# Antibody side chains at the surface of a DprA winged helix domain

The target is the DprA winged helix domain-containing protein from a Thermoprotei archaeon.

Target sequence: MIDPLKLLNTLHSLSAVDEARAVSLNQLSRILGVDPRELEEPLHILHAMEYVIIKGTRVYLSELGILKISSTFC

Starting antibody Fv, numbered sequentially along each chain: VH: EVQLVESGAEVKKPGSSVKVSCKASGGTFKLLAVTWVRQAPGQGLEWVGGFFPIIGTRNYAQKFQGRVTITADESTSTAYMELTSLTSEDTAVYYCARVTLLTAGGADPWGQGTLVTVSS VL: DIQLTQSPSSLSASVGDRVTITCQASQDNELFLNWYQQKPGKAPNLLIYDDPPGQTGVPSRFRGSGSGTDFTFTISSLQPEDIATYYCQQVDVIRTTFGQGTRLEIK

Modelled complex:
């Protein structure tokens, strides 16, 4: 099971910060080396916290998600 | 791999309630987001509601708000939809279906459907 | 809530014809719509979701396209087994809406 914070950091590393740069669950699973189904739970958690925006099978960071990452690294 | 089996057909009187079950096998139940869709005879698909157990969120179509309750029992891998205050307009086949992010929130697979007939 | 309007409500076409079904959303909130095929007496079957190329198990003659509020579903060369009713669907995570359906028959 993937840590939601690790997933959030991965999205930031991919510059998935707007709709044009959104990444798919399949892309994320390949990068993280996990089954795409393991991403469902952490993505739903991040979405419920308003840290990510989900469009179809693609995901990117919300403004709040970007701020969360900045506060975690600093 | 995931299969959904619904409870049998029901005949109900106006004013009563119905509870349809949807048992899942295969896959992991904790990831089971279930949606309920009905189809009246000769009519199109109509969303009733859904339940996302990971975050405990239930959502109902506005038309059914106050009359529908969607629940799940993880120990039996079974979801339920209860619809109250039935009228003849509620006569339909009621489908359960799994929803995932991998299918863009699309429903796959579907149960076989449960015919609920409401007659006076 | 978003409303989806499909057109036409029904159509007849010959084997080999190009078939186009449209779906119009009441709001511009989506990059895509999902499309379902429902054969008589059976549950709907998810046919097209999102716009990724190479969806496994979907014949190449089926394609969804569109953006904003206007979306189309196309069958490039109609086959006898494509007799069905087709539905578009809009999804906002768990909340969803279906179009009213398009019944397709073969002449």

All structures here are generated by modeling, and the effects on binding are predicted from them rather than measured.

## Heavy A104S

Predicted affinity for the heavy A104S mutant goes down. Ala104, in CDR-H3, rests against target Gly56, and with serine the model finds no dependable binding mode. A hydroxyl may be awkward to bury at so close a contact. The starting design remains the template, the best design so far.

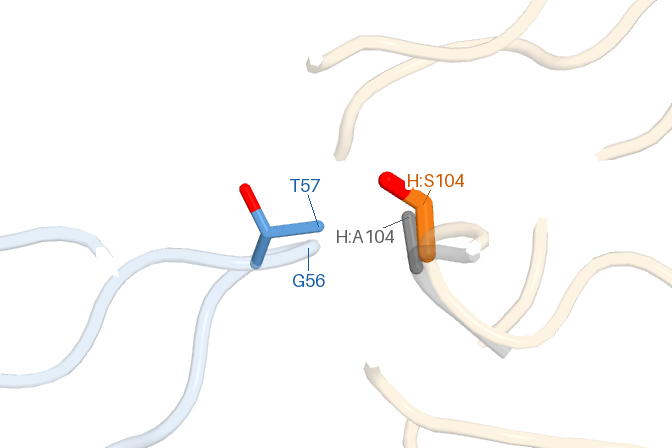
Heavy A104S near target Gly56 and Thr57, with the old side chain gray, the new one orange and target residues blue. These views use one predicted model apiece and draw its polar contacts as dashes; the text goes by what most predictions agree on, which may be fewer bonds.

## Heavy A33P

The heavy A33P mutant shows better predicted binding. Ala33, in CDR-H1, has no lasting contact with the target, whereas proline grazes target His44. Light Val93 also gains packing against target Ile54. The new contacts are modest, so the ring may help partly by stiffening the loop. This mutant becomes the template.

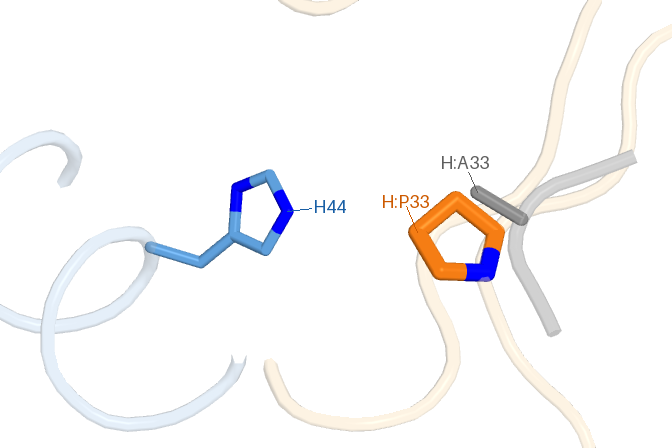
Heavy A33P beside target His44.

## Heavy I54L and L101V

When heavy I54L and L101V are modeled together, the complex is greatly destabilized. Heavy Ile54, in CDR-H2, lies against target Glu41. Leu101, in CDR-H3, nestles among target Leu25, Glu40, Leu43, His44 and Ile54, and its backbone hydrogen-bonds to Glu40. The mutant has no reliable placement. A shorter valine could underfill that largely hydrophobic site, although the two swaps cannot be separated. Neither is kept.

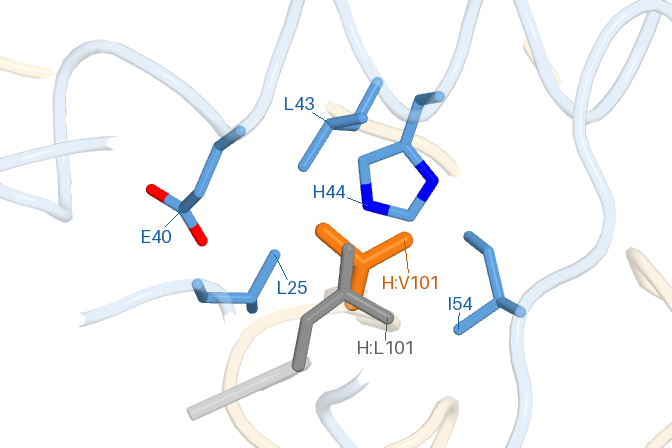
Heavy L101V among target Leu25, Glu40, Leu43, His44 and Ile54.

## Heavy L32Y and T100S

Heavy L32Y with T100S likely favors complex formation. Leu32, in CDR-H1, makes no persistent contact, but tyrosine reaches target Arg37, offering a flat ring to the long arginine side chain. In CDR-H3, Ser100 preserves the hydrogen bond that threonine makes to target Glu40. The added packing is a plausible source of the gain, though neither swap is tested alone. Both enter the template.

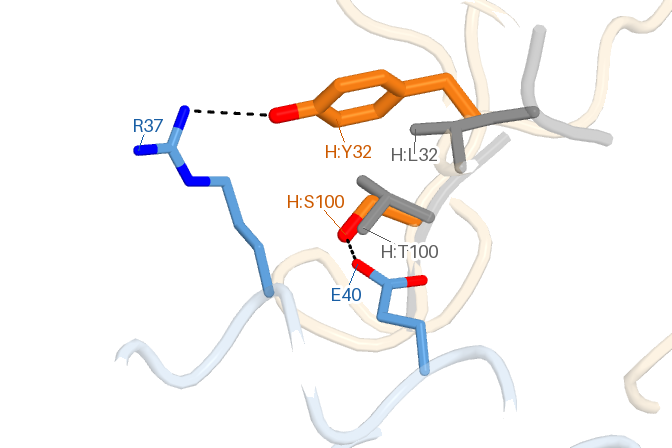
Heavy L32Y and T100S with target Arg37 and Glu40.

## Heavy I54H and light V93S

Heavy I54H with light V93S weakens predicted binding to the target. Histidine lies against target Glu41 much as isoleucine does. In CDR-L3, Val93 covers target His47 and Ile54, while serine only skims His47. Light Phe32 gains contact with target Gly56, but the loss of valine's nonpolar surface may matter more. Either swap could be responsible, and both are dropped.

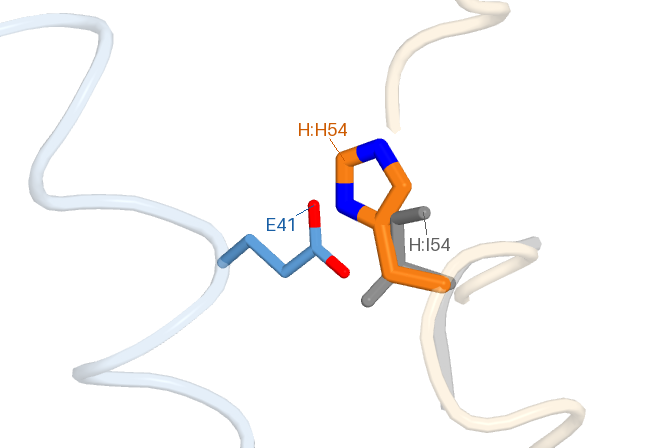
Heavy I54H beside target Glu41.

## Heavy G105F

Predicted affinity for the heavy G105F mutant falls sharply. Gly105, in CDR-H3, has no stable target contact, and phenylalanine leaves the modeled complex without a well-defined arrangement. The loop may need glycine's small size or its backbone freedom. The template keeps Gly105.

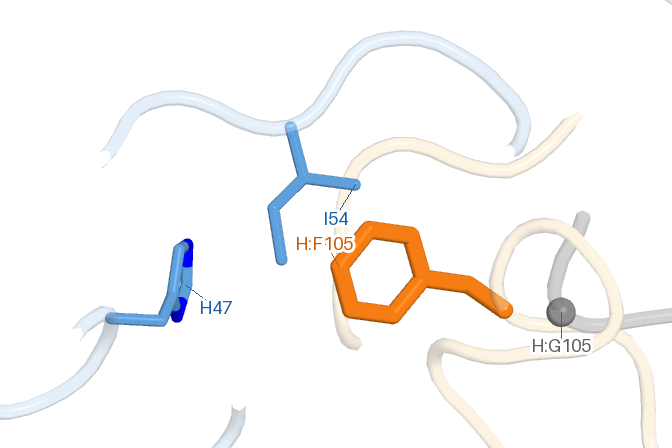
Heavy G105F near target His47 and Ile54.

## Heavy Y32D

The heavy Y32D mutant shows poorer predicted binding. Aspartate trades tyrosine's packing on target Arg37 for a salt bridge to it, and light Phe32 picks up contacts with target Lys55 and Gly56. Charged groups must shed water to pair, so the bridge may not repay the loss of the ring. Tyr32 stays.

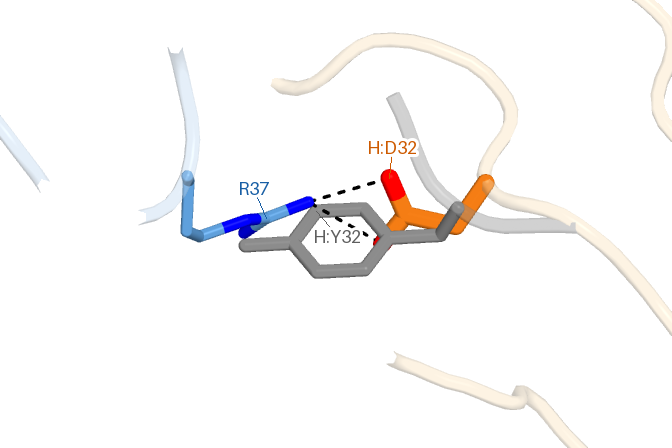
Heavy Y32D beside target Arg37.

## Heavy I54R

When heavy I54R is modeled, the complex is stabilized. Arginine retains isoleucine's packing against target Glu41 and adds a salt bridge to it. Elsewhere, heavy Phe52 gains contact with Glu41, light Ile94 meets target His44, and light Asp50 pairs with target Arg58. Unlike Asp32, this charge arrives without sacrificing packing, which may explain the benefit. The mutant becomes the template.

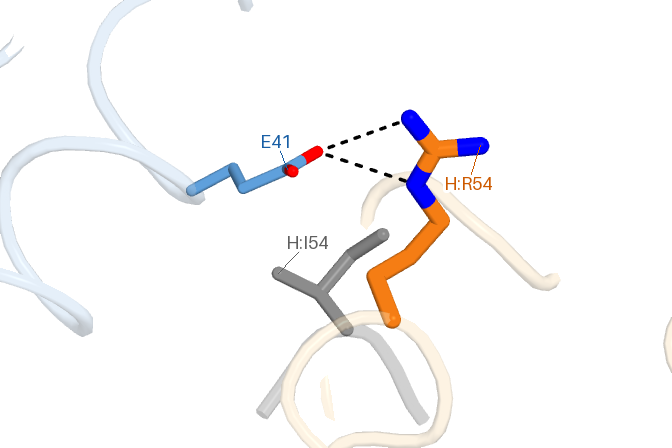
Heavy I54R beside target Glu41.

## Heavy G105F and light F32T

Heavy G105F with light F32T likely disfavors complex formation strongly. In the template, Gly105 has no firm hold on the target, and light Phe32, in CDR-L1, only brushes target Arg58. The mutant yields no trustworthy docked structure. G105F alone had the same effect earlier, so little can be inferred about the threonine. Both swaps are discarded.

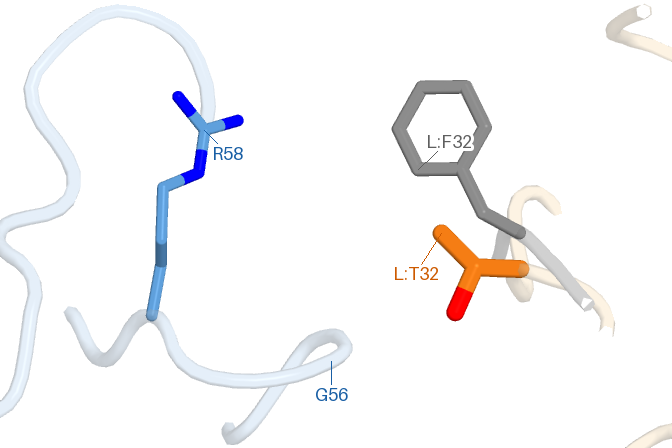
Light F32T near target Gly56 and Arg58.

## Heavy L31V and light F32T

Heavy L31V with light F32T leaves predicted binding about the same. In CDR-H1, Val31 just reaches target Glu40, where leucine has no regular contact. Light Thr32 exchanges a glancing touch on target Arg58 for one on Gly56. The heavy Leu102 backbone gains a hydrogen bond to Glu40, while the Phe52, Ile94 and Asp50 contacts that arrived with I54R disappear. Gains and losses may roughly cancel, and the template is unchanged.

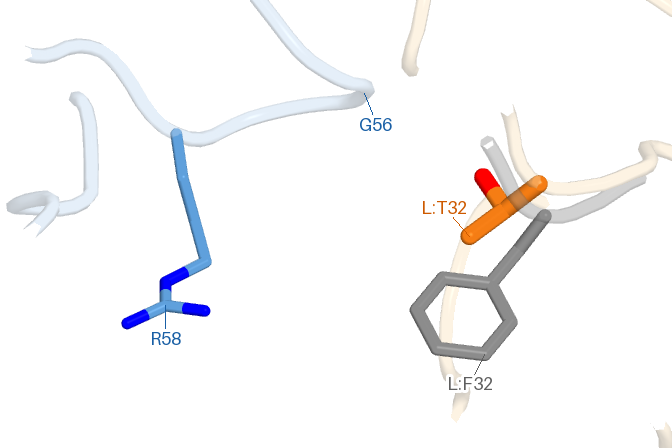
Light F32T with target Gly56 and Arg58.

## Heavy I55R and L102T

Predicted affinity for the mutant carrying heavy I55R and L102T goes down. Ile55, in CDR-H2, sits on target His44 and Ile45, whereas arginine moves to Ala48 and Glu50, forming a salt bridge with the latter. Leu102, in CDR-H3, covers target Leu25, Pro36 and Arg37. Threonine instead meets Leu25, Leu39 and Glu40, hydrogen-bonding to Glu40 through both backbone and side chain.

The antibody shifts on the target, so that heavy Phe52 loses Glu41 and His44, and Leu101 no longer packs against Glu40. The new polar bonds apparently fail to make up for this, and neither swap is kept.

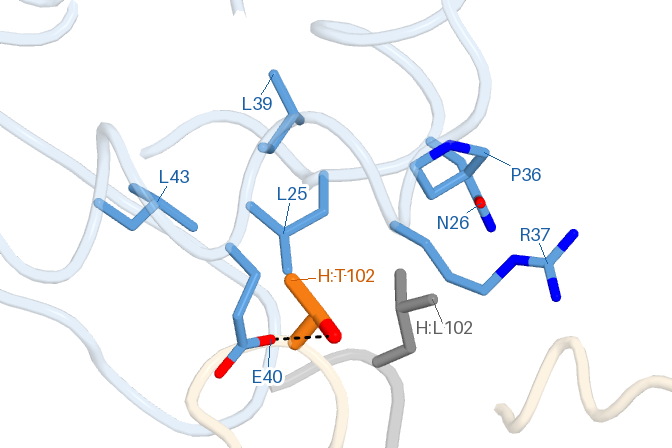
Heavy L102T among target Leu25, Asn26, Pro36, Arg37, Leu39, Glu40 and Leu43.

## Heavy G105F with Arg54 present

On the current template, the heavy G105F mutant shows much poorer predicted binding. This time the ring settles on target His44 and Ile54, which glycine does not steadily contact. However, heavy Pro33 loses His44, Phe52 loses Glu41, and Ile55 loses Ile45. The added bulk seems to displace its neighbors, and glycine is retained.

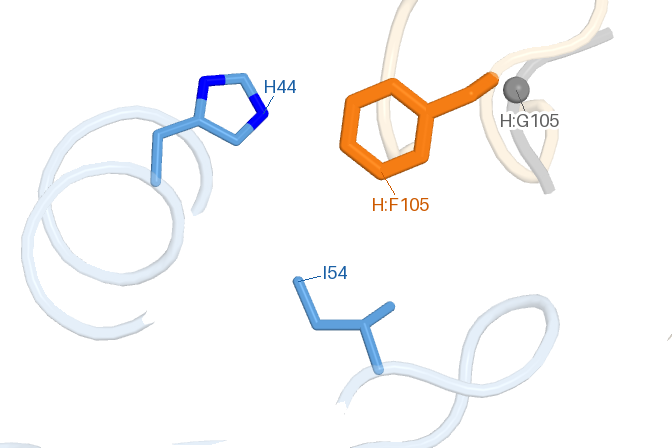
Heavy G105F against target His44 and Ile54.

## Heavy L102T

When heavy L102T is modeled alone, the complex is essentially unaffected. Leucine spans target Leu25, Pro36 and Arg37, while threonine holds only Pro36. The contacts do not explain why that loss costs so little. The template keeps leucine.

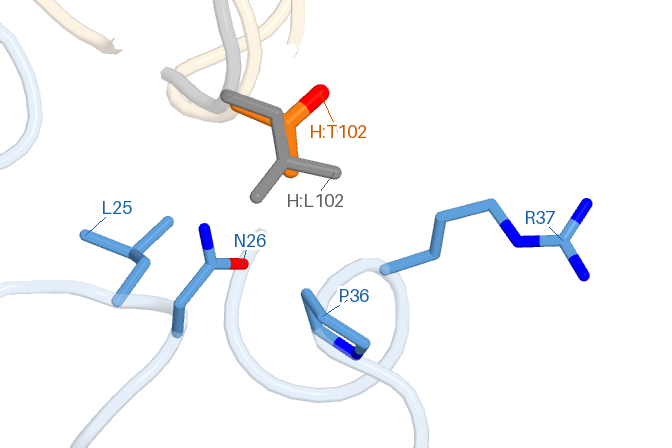
Heavy L102T near target Leu25, Asn26, Pro36 and Arg37.

## Heavy F52Y and L101F

Heavy F52Y with L101F likely disfavors complex formation by a wide margin. In CDR-H2, tyrosine keeps phenylalanine's contact with target His44 but loses Glu41. Phe101 retains the backbone bond to target Glu40 and contact with Leu43, His44 and Ile54, yet no longer packs against Leu25 or Glu40. Heavy Ile55 also loses target Ile45. A rigid ring may fit the site less well than leucine, though the tyrosine could share the blame. Both swaps are dropped.

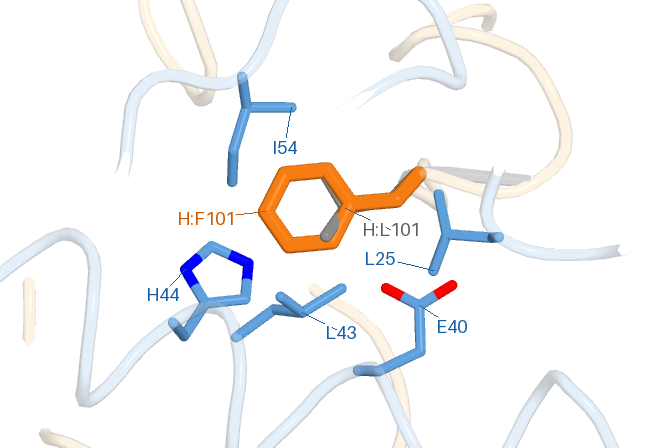
Heavy L101F among target Leu25, Glu40, Leu43, His44 and Ile54.

## Heavy I55R

Heavy I55R alone greatly weakens predicted binding to the target. Arginine gives up isoleucine's packing on target His44 and Ile45 and finds no lasting partner. Heavy Pro33 and light Ile94 lose His44 as well. Both mutants with Arg55 abandon this patch, suggesting that it prefers a compact nonpolar group. Ile55 stays.

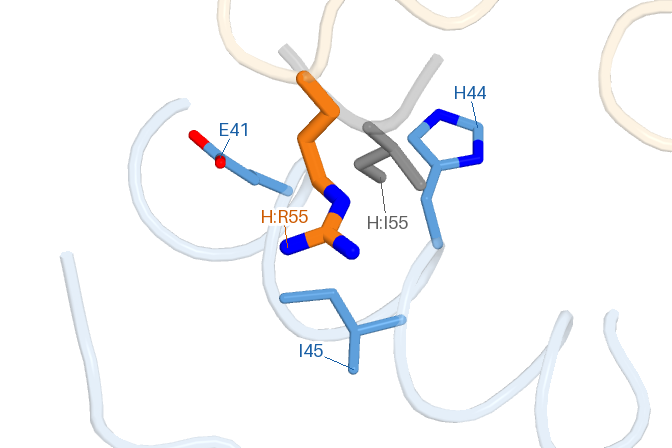
Heavy I55R near target Glu41, His44 and Ile45.

## The final design

The best design carries heavy L32Y, A33P, I54R and T100S, with the light chain unchanged. It is predicted to bind far better than the start, through a confidently modeled interface.

Final sequence: VH: EVQLVESGAEVKKPGSSVKVSCKASGGTFKLYPVTWVRQAPGQGLEWVGGFFPRIGTRNYAQKFQGRVTITADESTSTAYMELTSLTSEDTAVYYCARVSLLTAGGADPWGQGTLVTVSS VL: DIQLTQSPSSLSASVGDRVTITCQASQDNELFLNWYQQKPGKAPNLLIYDDPPGQTGVPSRFRGSGSGTDFTFTISSLQPEDIATYYCQQVDVIRTTFGQGTRLEIK

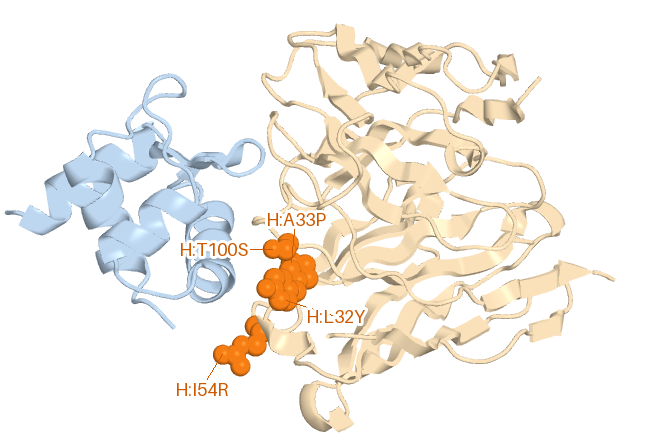
The final complex, with the target pale blue, the antibody pale orange and the changed side chains as orange spheres.

## What the target wants

The predictions favor close packing along the target helix that carries Glu40, Glu41 and His44. Heavy Leu101 fills the site between this helix and target Leu25 and Ile54. Heavy Pro33, Phe52 and Ile55 and light Ile94 surround His44 with nonpolar groups, while light Val93 covers target His47 and Ile54.

Polar groups appear most useful where packing is preserved. Heavy Arg54 suits target Glu41, and a small hydroxyl at heavy position 100 serves Glu40, but target Arg37 does better with tyrosine than aspartate at heavy position 32. Light Asn29 and Asp50 add polar contacts along target Lys55 to Arg58.

The models favor keeping heavy Ala104 and Gly105, and avoiding arginine at heavy position 55. They also argue for leaving Leu101 alone, although it was only changed alongside other swaps. Heavy position 102 is more forgiving, accepting threonine with little predicted effect.